How do you get a protein to hold a surface where greasy side chains sit among aspartates, and helices run into strands? Hydrophobic groups gain from burial, while carboxylates and backbone amides need new partners when they give up water. That is the problem this nanobody faces on the Halobacterial output domain-containing protein from Halomicrobium.

Target sequence: MTTTSVKRHAQTPSLRVVDAVAAETDTDPTELTPLGTVIDADALDALVSSAGDLSVNFEYEGYRISIDSDDQLALEPLSEEI

Starting nanobody: DVQLVESGGGLVQAGGSLRLSCAASGFTDSNYNMYWGRQAPGKGREWVSGIFVGPSAHAYAKSVKGRFTISRDNAKNTLYLQMNNLKPEDTALYYCARVDDADPDNDYWGQGTQVTVSS

Predicted starting complex, target first:
């Protein structure tokens, strides 16, 4: 690697979403619904990685996912039940 | 030929609501990312909200999150923006856009519809 950015190896936004849901549900990430079937994952990564003050929201695995350009990620159950 | 025509703007009191529409014509494909932007007097264009290919996939500027809701009716080729709890700082010309990821220079833009929020 010719550049030593401290952010080079940060997970992509889409991978962060999958890992967070897997951790919240105690599920192997490979057993979740493929994220690309519910949102354009490349567009998600591009928007969240861009400069800007925006938030992306979508539904995945029973959660409302919120992720923004400041790398804040929130999972909210779509129902108020467990 | 492709056209985007916005409507639904107007004058509204702070705290009020408006629903904007963007009628798209000349498109044969239904699954494109579409966006709303706005431009306040004397300011640059600001990205407001977008809707992506995929169910329930949308994005919002933080300043409008929780107040604005984007939606699309593919049968009517119409993009909507429901704006609730409007504030004077939301005053702007609102326009819709369709962005071609392969060639941004082939983006399509509407003329815009004016929203004015009085305090």
């Amino acid at each position: 690697m010719t550049t030593t950015s401290v952010k080079r190896h940060a997970q992509t936004p889409s991978l962060r979403v999958v890992d967070a849901v897997a951790a919240e549900t105690d599920t192997d990430p490979t057993e979740l619904t493929p994220l690309g079937t519910v949102i354009d994952a490349d567009a998600l990564d591009a928007l969240v990685s861009s400069a800007g003050d925006l938030s992306v929201n979508f539904e995945y695995e029973g959660y409302r996912i919120s992720i923004d350009s400041d790398d804040q990620l929130a999972l909210e159950p779509l129902s108020e039940e467990i | 030929d492709v056209q985007l025509v916005e409507s639904g703007g107007g004058l509204v009191q702070a705290g009020g609501s408006l629903r904007l529409s963007c009628a798209a014509s000349g498109f044969t494909d239904s699954n494109y990312n579409m966006y709303w932007g706005r431009q306040a007097p004397g300011k640059g264009r600001e990205w407001v909200s977008g809707i992506f290919v995929g169910p329930s996939a949308h994005a919002y500027a933080k300043s409008v999150k929780g107040r604005f809701t984007i939606s699309r009716d593919n049968a009517k080729n119409t993009l909507y923006l429901q704006m609730n709890n409007l504030k004077p700082e939301d005053t702007a010309l609102y326009y819709c856009a369709r962005v071609d990821d392969a060639d941004p220079d082939n983006d399509y833009w509407g003329q815009g519809t004016q929203v004015t929020v009085s305090s």

Nothing here is measured: the structures are predicted, and each binding change reflects how a model rates that variant's interface. Every candidate is made from the parent sequence, meaning the best design so far, and compared with it.

The first candidate is V53R in CDR2, where the valine only grazes target I39 and D40. The variant is predicted to be a better binder and becomes the parent sequence. The arginine rests against target D40, and binder A57 picks up target F58. A positive side chain beside a carboxylate plausibly helps.

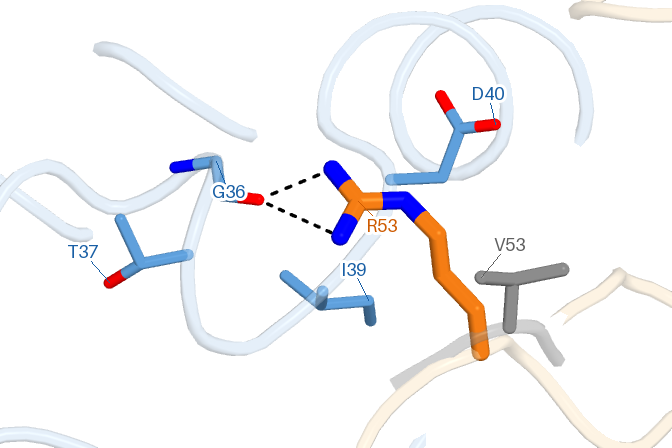
V53R, with the old side chain in gray, the new one in orange, and target G36, T37, I39 and D40 in blue. Each close-up shows one of several predicted models, with close polar atoms joined by dashes; a bond that most other predictions lack is treated as absent in the text.

Y35A removes a CDR1 ring that has no consistent contact with the target. The modelled grip is about the same, so Y35 stays. Alanine touches nothing either. Binder K65 gains a hydrogen bond to target S66 while contacts elsewhere drop out, including binder W47 on target L47, so the shifts may roughly cancel.

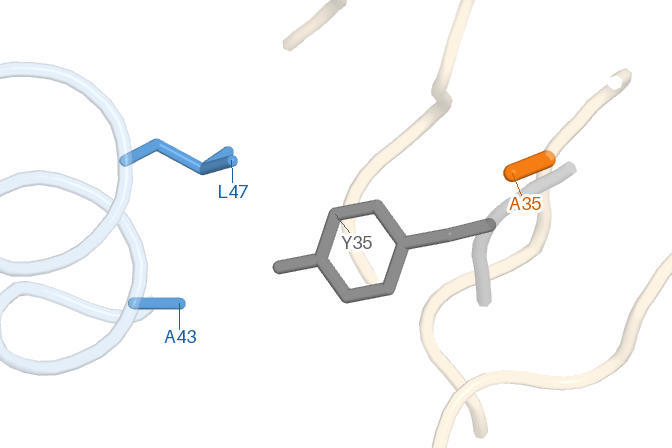
Y35A, shown with target A43 and L47.

N33K replaces a CDR1 asparagine that hydrogen bonds to target D40. Should it be adopted, the target is expected to be held far more weakly, so N33 is kept. The binder can no longer be placed reliably, leaving no contacts to inspect. Lysine has an attractive charge for aspartate, but it may be too long to replace a short, well-aimed amide.

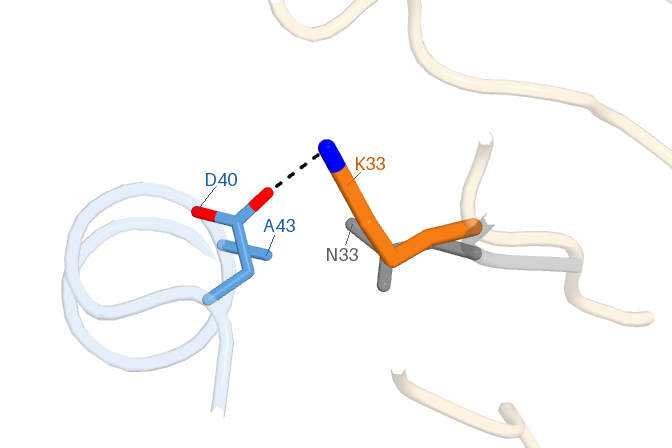
N33K, shown with target D40 and A43.

S56T adds a methyl to a CDR2 serine with no regular partner on the target. The computed call is that binding is flat, and serine stays. Threonine lies against target E59 and hydrogen bonds to its backbone, perhaps only replacing what water already supplies.

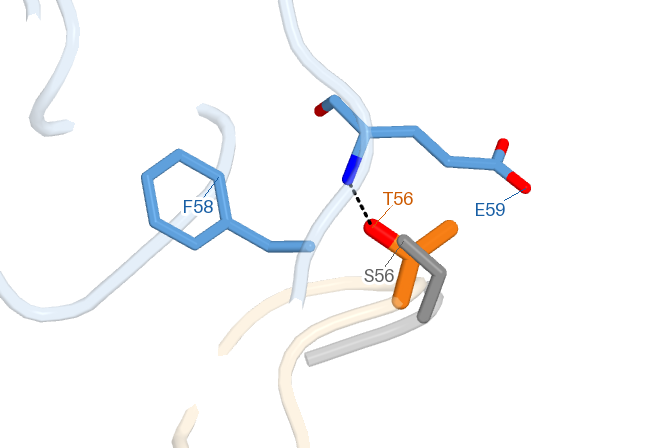
S56T beside target F58 and E59.

A59I enlarges a CDR2 alanine that sits against target V56. With it, the binder appears in the model to bind about as tightly, and the parent sequence stands. Isoleucine reaches target L47, L54 and V56, and binder Y35 meets that same L47. However, binder W47, F52 and K62 each lose a contact with this patch, which may offset the gain.

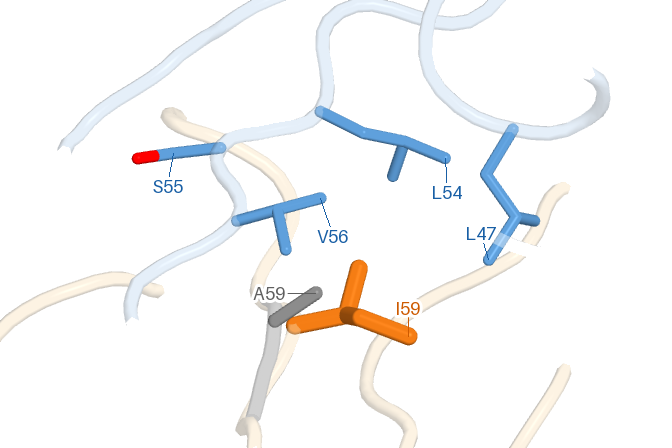
A59I among target L47, L54, S55 and V56.

S56K and A57S come together in CDR2, where S56 has no lasting contact and A57 touches target I39 and F58. This candidate is predicted to be a worse binder and is dropped. Lysine forms a salt bridge with target E59, but the new serine keeps only target I39. A hydroxyl in a greasy spot could cost more than the ion pair returns, though neither substitution is tested alone.

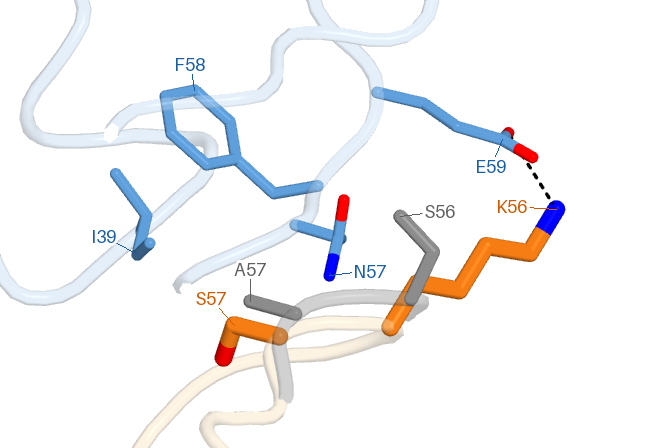
S56K and A57S, with target I39, N57, F58 and E59.

Next, H58T is paired with D101F. In CDR2, H58 makes a backbone hydrogen bond to the backbone of target N57, while D101 in CDR3 just brushes target D40. The predicted grip is tighter, and both substitutions join the parent sequence. Threonine keeps the backbone bond, phenylalanine covers target A43, A46 and L47, and binder Y35 also reaches that leucine. Trading a carboxylate near an acid for a ring on a nonpolar helix face is the likely benefit, but the credit belongs to the pair.

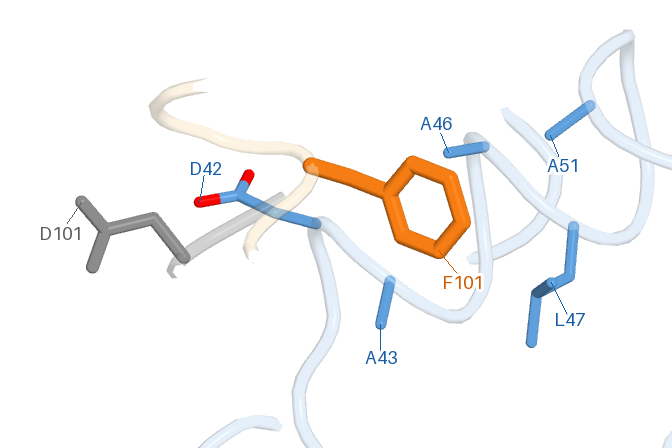
D101F, with the old binder laid onto the new pose, near target D42, A43, A46 and L47.

A59M returns to the binder alanine facing target V56. With this substitution the target is expected to be held more tightly, and it is carried forward. Methionine spans target L47, L54 and V56, while binder F52 loses target L44. Isoleucine reaches the same residues without benefit, so a flexible, unbranched chain may fit better, although the parent sequence also differs between the two comparisons.

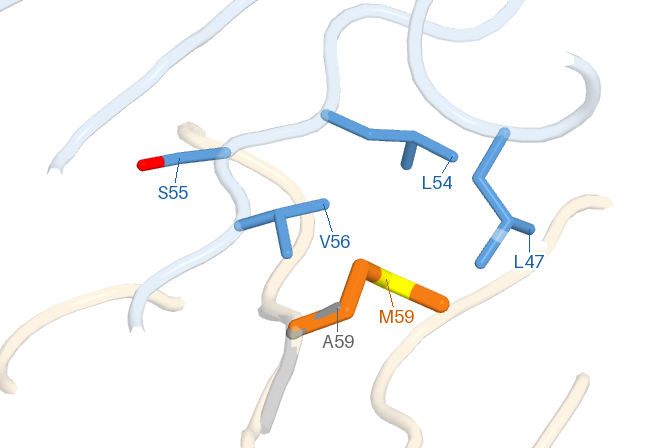
A59M among target L47, L54, S55 and V56.

M59Y and F101M alter both the methionine on target L47, L54 and V56 and the phenylalanine on target A43, A46 and L47. The call here is that predicted binding is sharply down, so neither is kept. Each new side chain touches the same residues as its predecessor, while target L54 loses binder W47 and gains binder K62. Those contacts hardly explain so large a drop.

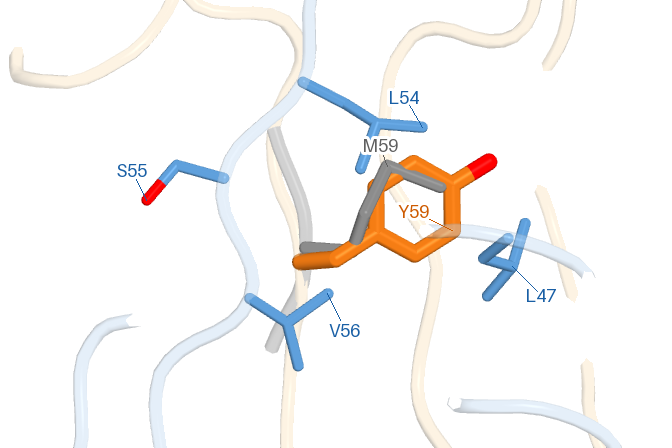
M59Y, shown with target L47, L54, S55 and V56.

Y35V and F101Y change the ring on target L47 and the ring on target A43, A46 and L47, respectively. In the model the binder appears to bind far less tightly, and the parent sequence is unchanged. Valine falls short of the target, binder W47 loses target L54, and Y101 adds target D42 to the old contacts. A poorly accommodated hydroxyl could be responsible. So could losing Y35, which is dispensable in the earlier candidate but now touches the target.

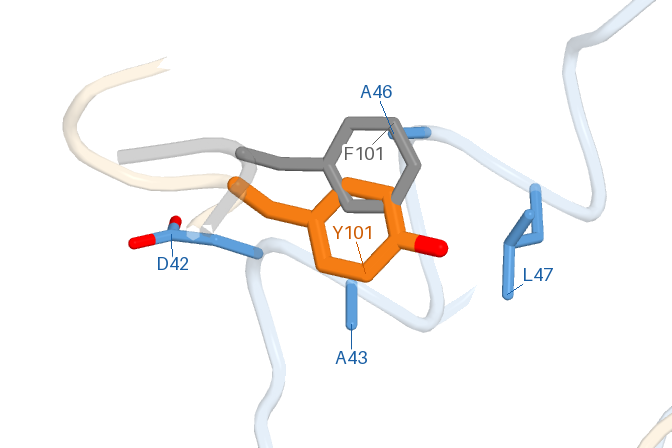
F101Y against target D42, A43, A46 and L47.

R53K swaps the CDR2 arginine, by now salt-bridged to target D40, for another cation. The variant is predicted to be about as good a binder, and R53 stays. Lysine makes no persistent contact, while binder F52 gains one with target D40. The salt bridge therefore seems dispensable in this setting.

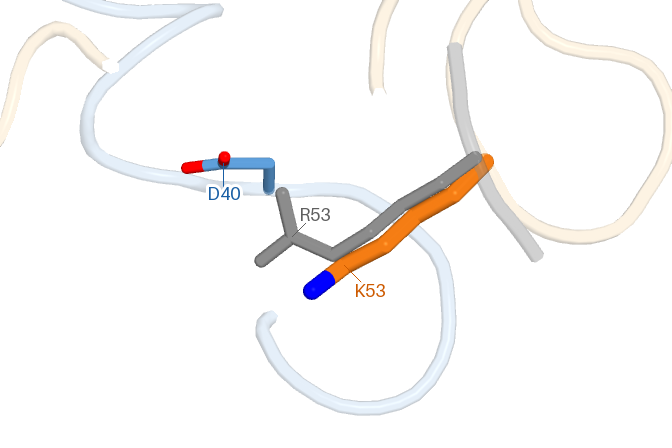
R53K near target D40.

R53V with G54N removes that same arginine from target D40 and gives a side chain to the adjacent glycine, which has no stable contact. The computed grip is tighter, and both enter the parent sequence. Valine stays clear of the target, asparagine hydrogen bonds to the backbone of target V38, and binder F52 trades target L47 for D40. Since valine ranks below arginine in the first comparison, the asparagine is the likelier contributor, but it is never tested alone.

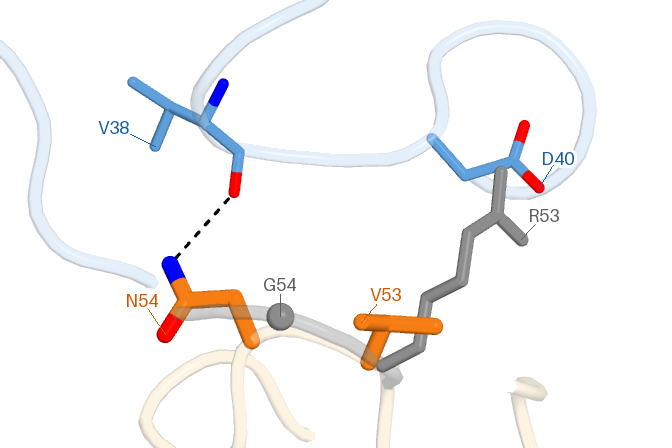
R53V and G54N, with target V38 and D40.

D105G strips a CDR3 aspartate that does not engage the target. Were it adopted, the target would be held about equally tightly, according to the prediction, so D105 remains. Glycine makes no contact either, as you might expect outside the interface.

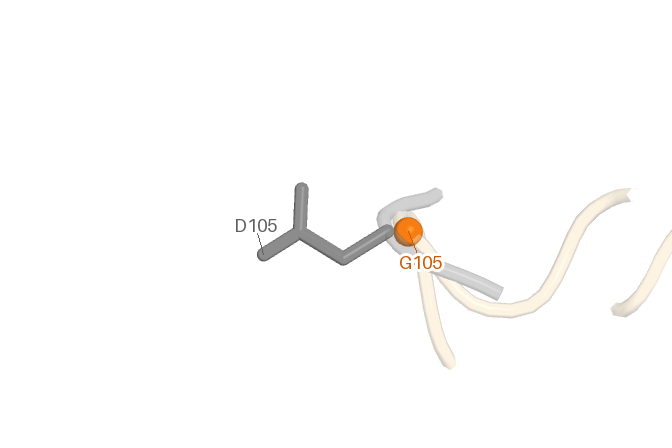
D105G, with no target residue close enough to draw.

N33Y and T58V replace the asparagine bonded to target D40 and the threonine whose backbone pairs with target N57. The modelled call is that binding is far down, and both are rejected. No trustworthy arrangement of the complex emerges. Valine can still offer a backbone bond, and N33K behaves similarly, so suspicion falls on losing N33, without clearing T58V.

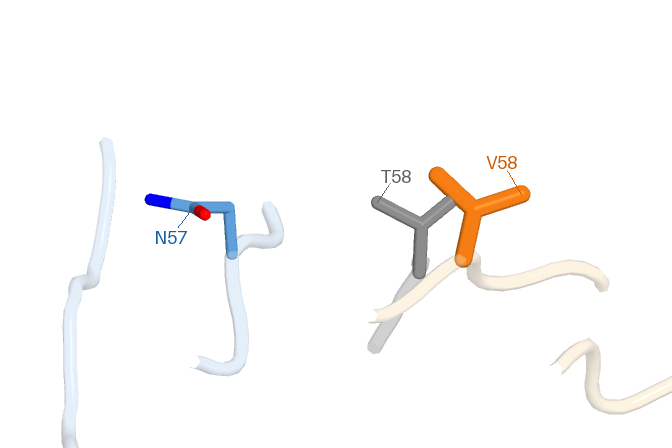
T58V beside target N57.

F52L and S56Y both lie in CDR2, where F52 contacts target I39, D40, A43 and V56, and S56 skims target N57 and F58. With these, the binder is predicted to bind far less tightly, so the parent sequence stands. Leucine touches only target I39 and L47, and tyrosine scarcely meets target F58. Binder P55 settles against target V38, but binder N54 loses its bond there, and binder D100 comes close to the like-charged target D40. The smaller leucine may let the loops shift, though the bulky tyrosine could contribute.

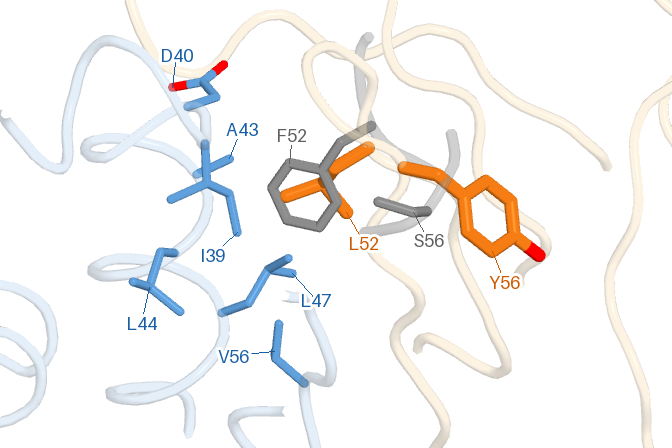
F52L and S56Y, with target I39, D40, A43, L44, L47 and V56.

M59V shortens the methionine lying across target L47, L54 and V56. The variant is a worse binder in the prediction, and M59 is retained. Valine keeps the two strand residues but misses L47 on the target helix, which suggests that reach matters as well as shape.

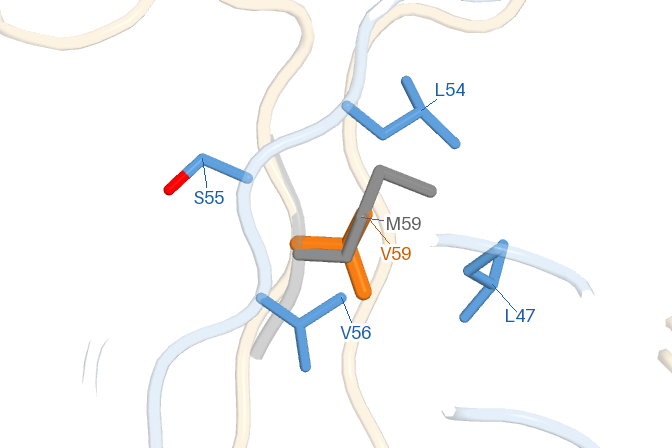
M59V among target L47, L54, S55 and V56.

The best design overall is the candidate made with R53V and G54N, and it is predicted to bind far better than the start, with a confidently modelled interface. Position 53 is back to valine, so the net substitutions are G54N, H58T, A59M and D101F.

Final sequence: DVQLVESGGGLVQAGGSLRLSCAASGFTDSNYNMYWGRQAPGKGREWVSGIFVNPSATMYAKSVKGRFTISRDNAKNTLYLQMNNLKPEDTALYYCARVDFADPDNDYWGQGTQVTVSS

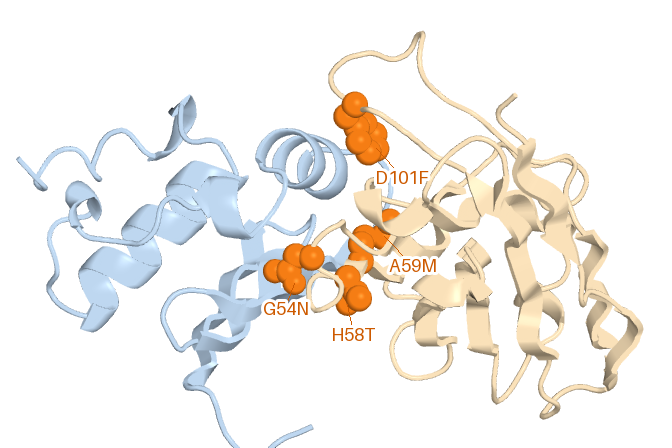
The whole final complex, with the target in pale blue, the binder in pale orange, and side chains that differ from the start as orange spheres.

For this target, the predictions favor a hydrophobic center with precisely placed polar groups around it. On the binder, that means phenylalanine at 101 over target A43, A46 and L47, methionine at 59 across target L47, L54 and V56, and phenylalanine at 52 against target I39, D40, A43 and V56. Binder Y35, W47 and A57 complete the packing.

At the edges, they favor short amides, with binder N33 bonded to target D40 and binder N54 to the backbone of target V38. The backbones of binder T58, Y60 and K62 pair with target N57, S55 and D53. Binder K62 also forms salt bridges with target D53, D68 and D70, and binder K65 hydrogen bonds to target S55 and N57, though neither lysine is varied.

The predictions argue against long or bulky residues at binder position 33 and against valine at 59. On the weaker evidence of paired substitutions, they also discourage replacing either phenylalanine, putting tyrosine at 59, or making 57 polar. An added salt bridge or hydrogen bond does not by itself promise better predicted binding.